The target was the molybdopterin synthase sulfur carrier subunit from Actinomycetota.

Target sequence: MTHGPTVAETPRTDPVPTVGTVTVRYFAAAAEAAGCDTESLPGGTAADLVAEMTRRHGAALAEVLTRCSLLAAGTRVEGDDEVPDGGTLDVLPPFAGG

Starting nanobody, numbered sequentially along the chain: QVQLQESGGGLVQAGGSLRLSCAASRSLGDYYIVNWYRQPPGMQRELVATITFDEGPKYADSVKGRFTISRDRARNTVYLQMNSLKPEDTGVYYCNAIVLEFGATVPESYWGQGTQVTVSS

Backbone model:
């Protein structure tokens, strides 16, 4: 942070001011709750991505997410695990067939 | 558990074709996803193609129209047909299977060891 402390401001690093590049893929009940099969989110931790999914899609998706497994490029992620820009995040409910 | 073995990689001239195979050591059942990833030299692993249990195949934009993913359930094998290859397609190609066993609540993720694809100009 090169500016003075401001609670509302994000750190100034060198990111381009573009949409994030993590491709989220929703399966089964998660796709129904999100209203889409795929979308792009800003990169970050699994927790950051869950928060953004919740912000975009509300309580319906948030409820389903409590039961989902999250896989970043085929590896389970949670909490502070990083999902790099350019990667994929698969959102899989416990019984994918519904 | 499940072992995945990729094969079919090699050296090919630009414009050529290769077919990759991902053979599973047993049936994956009815509820699974198979991804092909690739890792170009010095770059992050990237998703190339996906075949799922409930939708048609999906492809990265960079390979749409050139690559085709398919499966042979009797042989427990998923294929990646790669046509019109470009030097940019060079990398190690990995097979990944995400399997939800009947009655399970958490999917298992399995990886092959990778197969090298080199496309010369």
């Amino acid at each position: 942070m090169t500016h003075g402390p401001t609670v509302a401001e994000t750190p100034r690093t060198d990111p381009v001011p573009t949409v994030g590049t993590v491709t989220v893929r929703y399966f089964a009940a998660a796709a129904e709750a999100a209203g889409c099969d795929t979308e792009s989110l800003p990169g970050g931790t699994a927790a950051d991505l869950v928060a953004e999914m919740t912000r975009r899609h509300g309580a319906a998706l948030a409820e389903v997410l409590t039961r989902c497994s999250l896989l970043a490029a085929g590896t389970r992620v949670e909490g502070d695990d990083e999902v790099p820009d350019g990667g994929t995040l698969d959102v899989l409910p416990p019984f994918a067939g519904g | 558990q499940v072992q995945l073995q990729e094969s079919g990689g090699g050296l090919v001239q630009a414009g050529g074709s290769l077919r990759l195979s991902c053979a599973a050591s047993r049936s994956l059942g009815d509820y699974y996803i198979v991804n092909w990833y690739r890792q170009p030299p010095g770059m992050q692993r990237e998703l190339v193609a996906t075949i799922t249990f409930d939708e048609g195949p999906k492809y990265a934009d960079s390979v749409k129209g050139r690559f085709t993913i398919s499966r042979d359930r009797a042989r427990n094998t998923v294929y990646l047909q790669m046509n019109s290859l470009k030097p940019e397609d060079t990398g190690v190609y990995y097979c990944n299977a995400i399997v939800l066993e009947f009655g399970a609540t958490v999917p298992e993720s399995y990886w092959g060891q990778g197969t090298q694809v080199t496309v010369s100009s």

All structures and binding outcomes described here were predicted by computation, and none was measured.

The first step, T50L+E55D, was expected to reduce affinity. In the starting binder, T50 of CDR2 formed a hydrogen bond with target R25, while E55 in the same loop had no stable partner. The variant could not be placed reliably on the target. Leucine has no hydroxyl to offer an arginine, so loss of that bond was a plausible cause, although the shorter acid at position 55 may have contributed. The starting design remained the baseline.

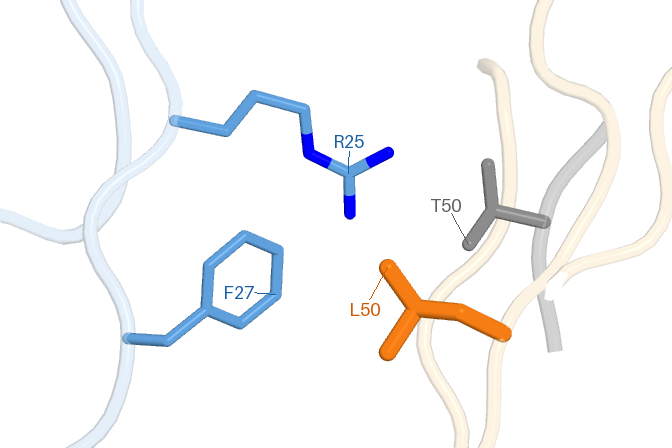
Binder edit T50L beside target R25 and F27, with the old side chain in gray, the new one in orange and target residues in blue. These views use one predicted model apiece and draw its polar contacts as dashes; the discussion ignores those that don't recur across predictions.

Predicted affinity decreased with Y31I+V106P. Binder Y31, in CDR1, had only grazed target F95, whereas V106, in CDR3, had rested against target R76. No dependable binding geometry emerged for the variant. Proline removes a backbone NH and restricts the chain, which may have bent CDR3 unfavorably, but its effect could not be separated from the loss of the tyrosine ring.

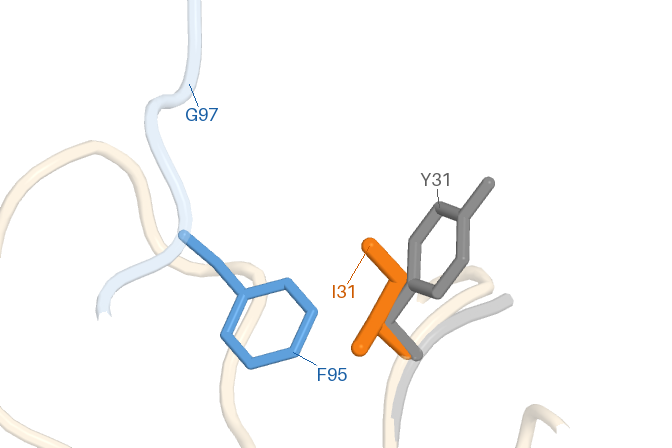
Binder edit Y31I with target F95 and G97.

D54F+V106G was disfavored by the calculation. Binder D54, in CDR2, had made no consistent contact, so the only established interaction at stake was that of V106 with target R76. Glycine has no side chain to lay against the arginine and also loosens a loop, while phenylalanine put a large hydrophobe in place of a charge. Either might explain why the variant's position on the target was uncertain.

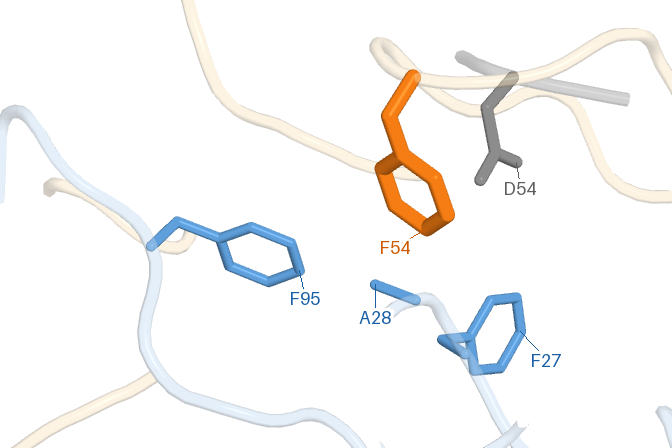
Binder edit D54F with target F27, A28 and F95.

With L100F+S109N, both in CDR3, predicted affinity was essentially unchanged. Binder L100 had lain against target P94 and F95, and the phenylalanine kept both partners while also reaching L92. Asparagine at binder position 109 reproduced the serine's hydrogen bond to the backbone of target G74. Each replacement thus preserved the role of the original residue, but the added nonpolar contact brought no evident gain, and the pair was not adopted.

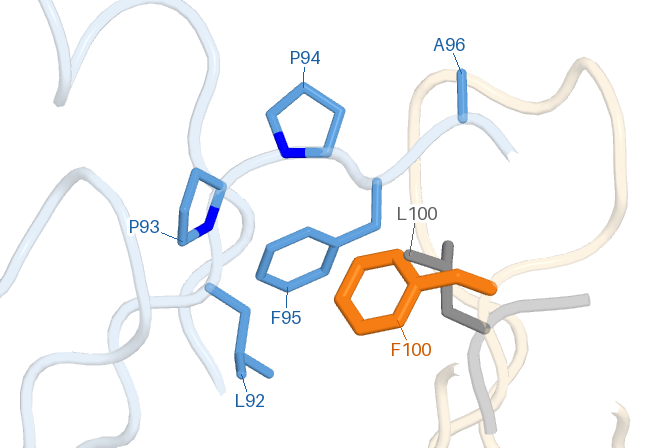
Binder edit L100F with target L92, P93, P94, F95 and A96.

The modelled interface deteriorated with T52M+A104F. Binder T52, in CDR2, had made a glancing contact with target F27, and A104, in CDR3, had no lasting one. Both replacements were considerably larger and may have crowded their loops, though the modelled complex was too uncertain to show a specific clash.

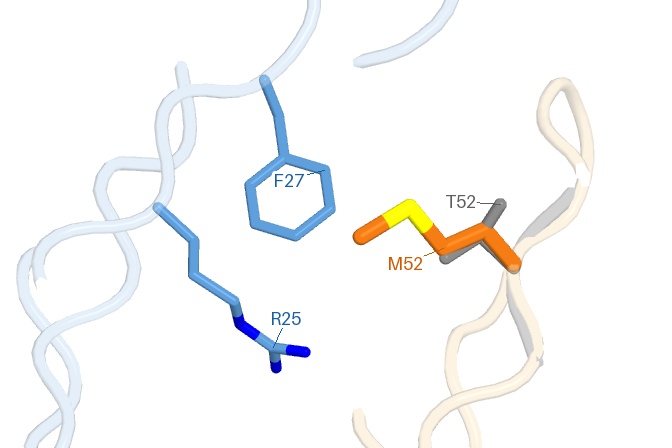
Binder edit T52M near target R25 and F27, with the variant superimposed on the baseline pose.

Y31V+S109D was predicted to be harmful. Valine replaced the ring that brushed target F95, and aspartate replaced the serine bonded to the backbone of target G74. Unlike serine or the previously tolerated asparagine, a charged aspartate side chain cannot donate a hydrogen bond, which would matter if the partner was a carbonyl oxygen. This remained an inference, since two residues changed and the variant had no well-defined placement.

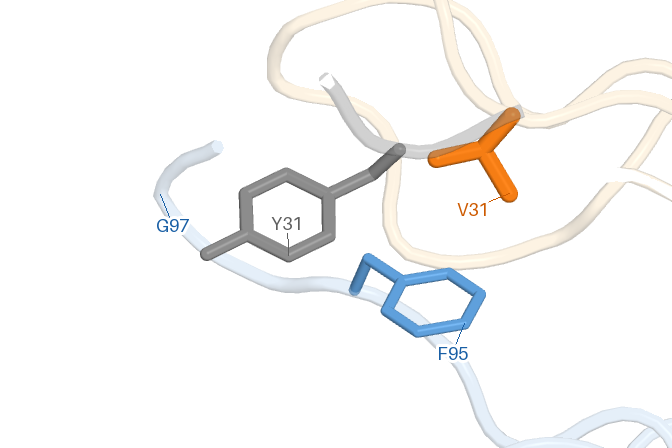
Binder edit Y31V with target F95 and G97.

The next step, Y31I+V106W, lowered predicted affinity. It altered the binder's light touch on target F95 and its packing against target R76, and no trustworthy arrangement took their place. Tryptophan may have been too bulky for the space that valine occupied. Proline, glycine and tryptophan at binder position 106 had now all appeared in disfavored variants, though always alongside another edit.

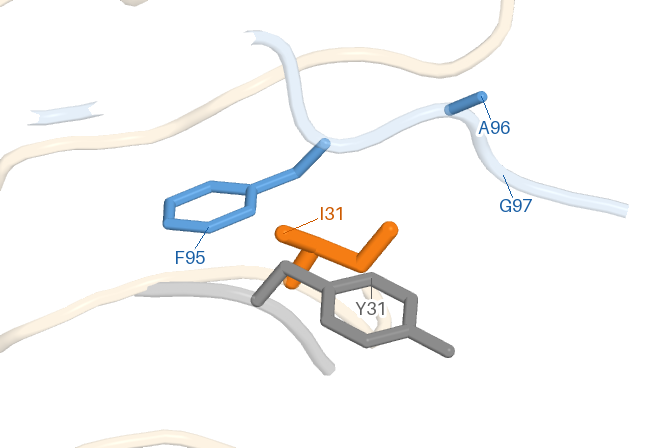
Binder edit Y31I with target F95, A96 and G97.

The calculation also disfavored N35Y+F53M. Binder N35, in CDR1, had joined T50 in hydrogen bonding to target R25, while F53, in CDR2, had no regular contact. The variant did not settle into a credible complex. Tyrosine can form hydrogen bonds, but it holds its hydroxyl much farther from the backbone than asparagine holds its amide, so it may have overshot the arginine.

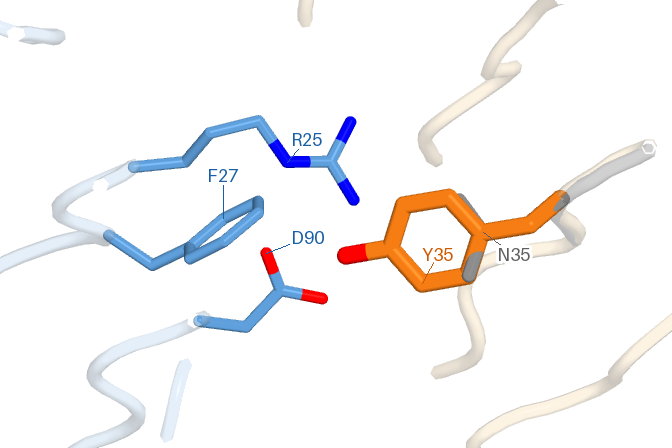
Binder edit N35Y near target R25, F27 and D90, with the variant superimposed on the baseline pose.

Y31E+N96D was expected to reduce affinity. Both original binder residues had been marginal contacts, Y31 with target F95 and N96, at the base of CDR3, with target G74. Neither a phenyl ring nor a glycine compensates well for stripping water from a carboxylate, so the new charges may have been costly. The prediction left their actual surroundings unresolved.

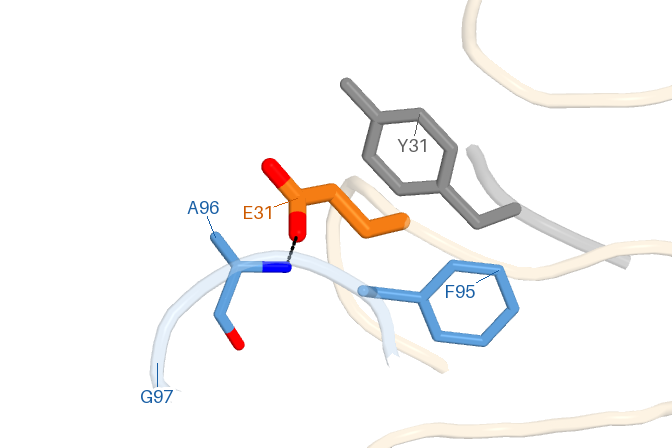
Binder edit Y31E with target F95, A96 and G97.

For F53V+T105S, predicted affinity again decreased. Binder F53 had lacked a steady partner, and T105, in CDR3, had only skimmed target P94. With both side chains trimmed, the binder could no longer be positioned with confidence. Such faint original contacts did not explain the result.

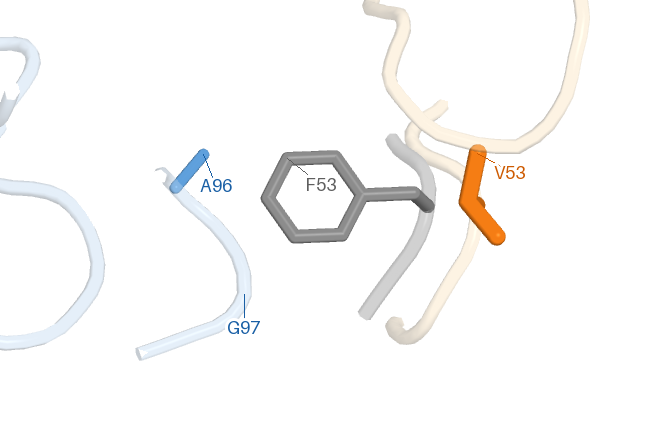
Binder edit F53V near target A96 and G97, with the variant overlaid on the baseline pose.

F53L+S109G made the modelled interface deteriorate. Glycine removed the hydroxyl through which binder S109 had bonded to the backbone of target G74, and it may also have made CDR3 more mobile. Leucine took the aromatic ring from position 53, which had no firm contact to lose. The variant's binding mode was indeterminate, and the starting design was still the baseline.

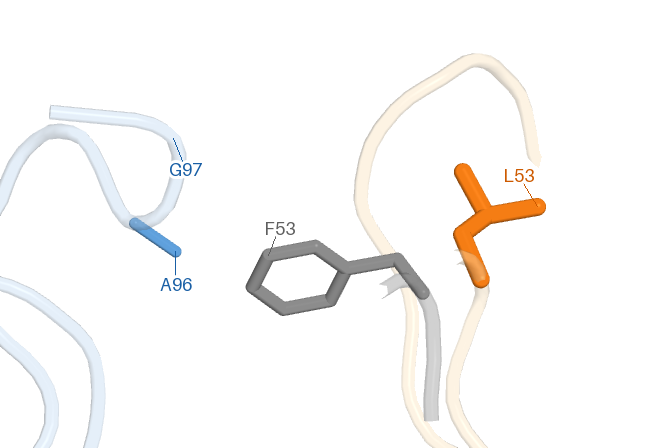
Binder edit F53L near target A96 and G97, with the variant overlaid on the baseline pose.

T52S+V106I was expected to enhance affinity, and it became the new baseline. Little changed at the edited sites: binder S52 brushed target F27 as threonine had, and I106 lay against target R76 as valine had. The binder as a whole shifted, however, and gained contacts elsewhere. Its D54 formed a hydrogen bond to the backbone of target A28, its F102 met target G97, and its T105 settled more fully onto target P94. Removing a methyl group in CDR2 and adding one carbon in CDR3 may have let the binder seat itself better while preserving the chemistry of both sites. Neither edit could be credited alone.

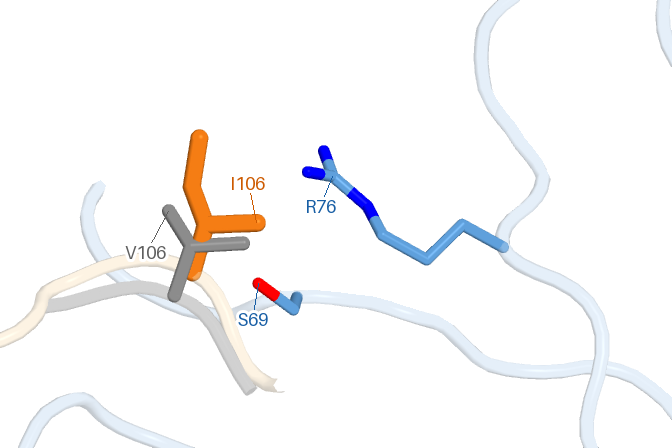
Binder edit V106I with target S69 and R76.

On this baseline, I33P+I98P was predicted to be very harmful. Binder I33, in CDR1, had covered target F27 and L92, and I98, in CDR3, had pressed against target L71, all hydrophobic residues on the target's strands. No convincing complex was found with the prolines. They probably did damage in two ways, by withdrawing branched side chains from this nonpolar patch and by disturbing the binder backbone that presented them.

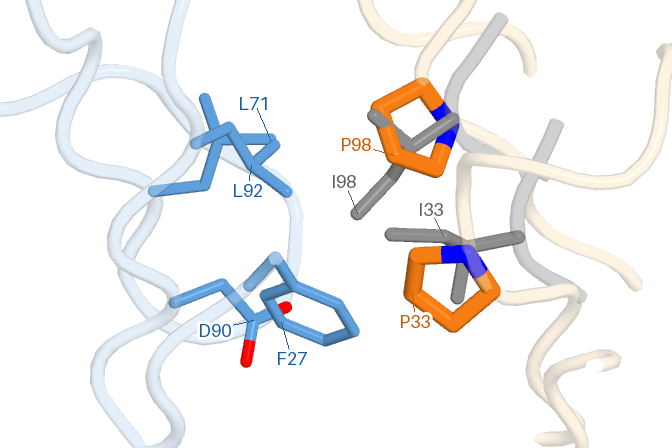
Binder edits I98P and I33P with target F27, L71, D90 and L92.

Predicted affinity fell sharply with Y31W+F53L. In the shifted baseline, both binder residues had substantial roles: Y31 lay against target F95 and G98, and F53 also engaged F95. The edits enlarged one neighbor of that target ring and made the other smaller and aliphatic, after which the binder had no reliable orientation. A spoiled fit around F95 was a reasonable reading. Every variant that replaced F53 had been disfavored, even before it made steady contact, so its ring may also have supported the binder's own loops.

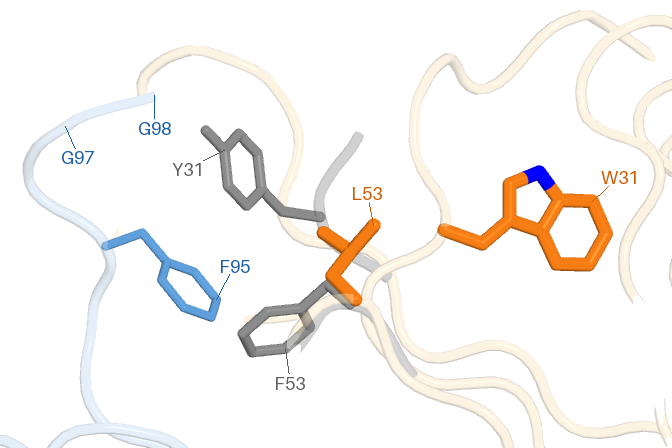
Binder edits Y31W and F53L near target F95, G97 and G98, with the variant superimposed on the baseline pose.

I98Y+L100Y was predicted to be harmless, but no better than the baseline. The similar outcome concealed a different binding orientation. Binder position 98 left target L71 for F95. Position 100, where leucine had touched target F95, now lay against target F27, L92 and P93 and formed hydrogen bonds to the backbone of P93, P94 and F95. The new interactions apparently did no more than offset those given up in the rearrangement, and the variant was not carried forward.

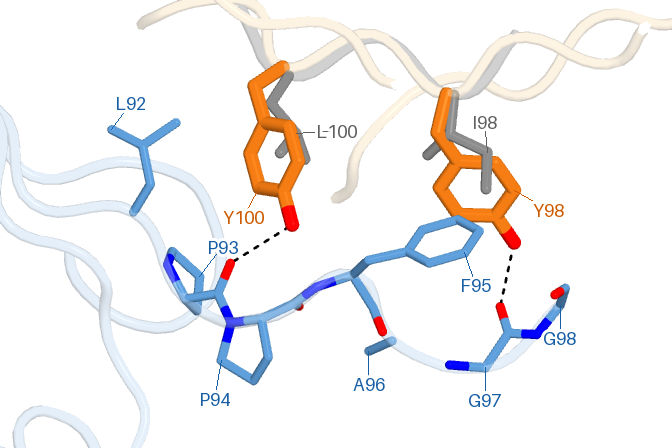
Binder edits L100Y and I98Y with target residues L92 through G98, with the old binder superimposed on the new pose.

Y31I+L100Y produced a large increase in predicted affinity and became the baseline. Binder Y100 packed against target P94 and F95, formed a hydrogen bond to the backbone of P93, and paired its own backbone with that of the terminal G98. The smaller I31 kept the contact with target F95 but gave up G98, which gained a backbone hydrogen bond to binder D30. Farther away, framework Q44 bonded to the backbone of target D85, and binder I98 reached target L92. In exchange, binder I33, F102 and I106 lost their packing on target L92, G97 and R76, respectively.

Tyrosine plausibly suited the target's tail because a segment rich in proline and glycine offers both nonpolar surface for a ring and accessible carbonyls for a hydroxyl. The gain nevertheless belonged to the pair. Y31I had appeared in disfavored variants of the starting design, and L100Y had brought no net benefit beside I98Y, so their value may have depended on the surrounding residues.

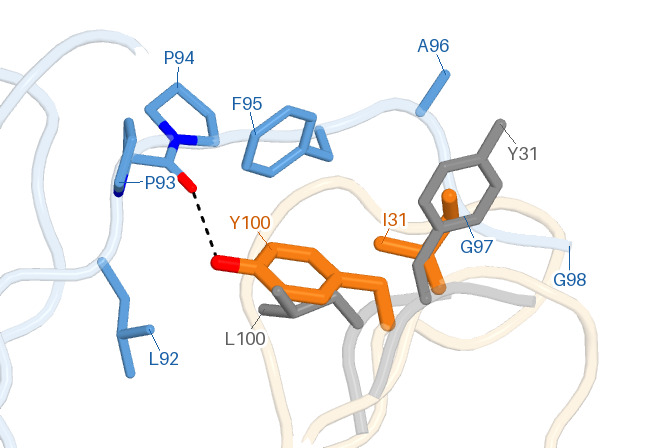
Binder edits L100Y and Y31I with target residues L92 through G98.

I98Y+F102Y was disfavored by the calculation, and the baseline was retained. Binder Y98 kept the isoleucine's contacts with target L71 and L92, added packing on G74 and D90, and formed a hydrogen bond to D90. In the same CDR3 loop, however, Y102 did not hold the phenylalanine's contact with target G98. Binder D30 also lost its backbone bond to that residue, and binder I31 and F53 both came away from target F95. The gains near the target's strands seem to have been outweighed by a looser hold on its tail, although either edit could have caused the loosening.

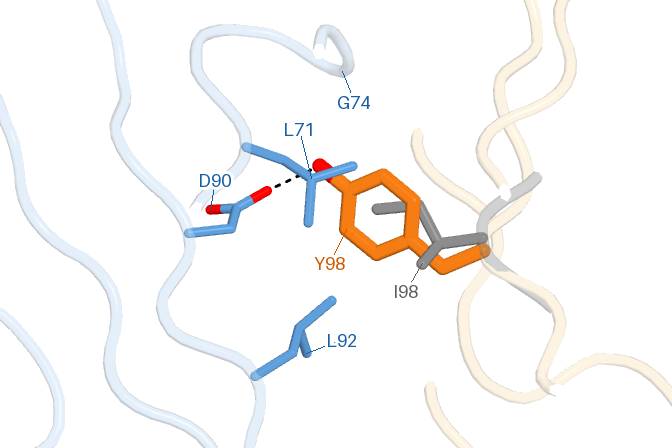
Binder edit I98Y with target L71, G74, D90 and L92.

The best design overall therefore carried Y31I+T52S+L100Y+V106I. It was strongly favored over the starting nanobody by the calculation, and its interface was predicted with moderate confidence.

Final sequence: QVQLQESGGGLVQAGGSLRLSCAASRSLGDIYIVNWYRQPPGMQRELVATISFDEGPKYADSVKGRFTISRDRARNTVYLQMNSLKPEDTGVYYCNAIVYEFGATIPESYWGQGTQVTVSS

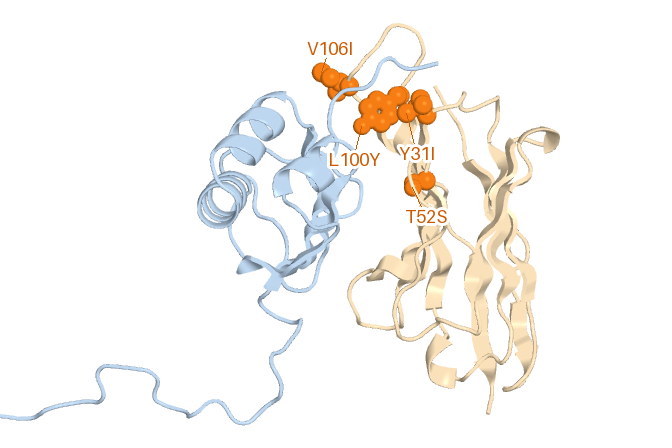
The whole final complex, with the target in pale blue, the binder in pale orange and the side chains that differ from the start as orange spheres.

Taken together, the predictions favored a binder that enclosed the target's C-terminal tail, from P93 to G98. In the best design, binder I31, F53, Y100 and T105 gathered around target F95, with Y100 supplying both an aromatic surface and a hydrogen bond donor. The backbones of binder D30, Y100, A104 and T105 bonded to the tail's backbone, a natural way to hold a segment with no polar side chains.

On the body of the target, the favored arrangement placed branched hydrophobes at binder positions 33 and 98, against target F27, L71 and L92. Compact polar residues at binder positions 35 and 50 met target R25, and a neutral hydrogen-bonding side chain at 109, serine or asparagine, met the backbone of target G74. Serine at 52 and isoleucine at 106 were favored as a pair. Binder K58 formed a salt bridge with target D37, although the like charge of binder E55 lay close by.

The predictions argued against prolines at the binder's hydrophobic contacts, replacing its F53, drastic size changes at 106, bulky residues facing target R25, and new acids near target F95 or G74. Because the edits came in pairs, these were tendencies and not rules for single residues. Extra contacts on the target's strands were not favored when they came at the expense of the hold on its tail.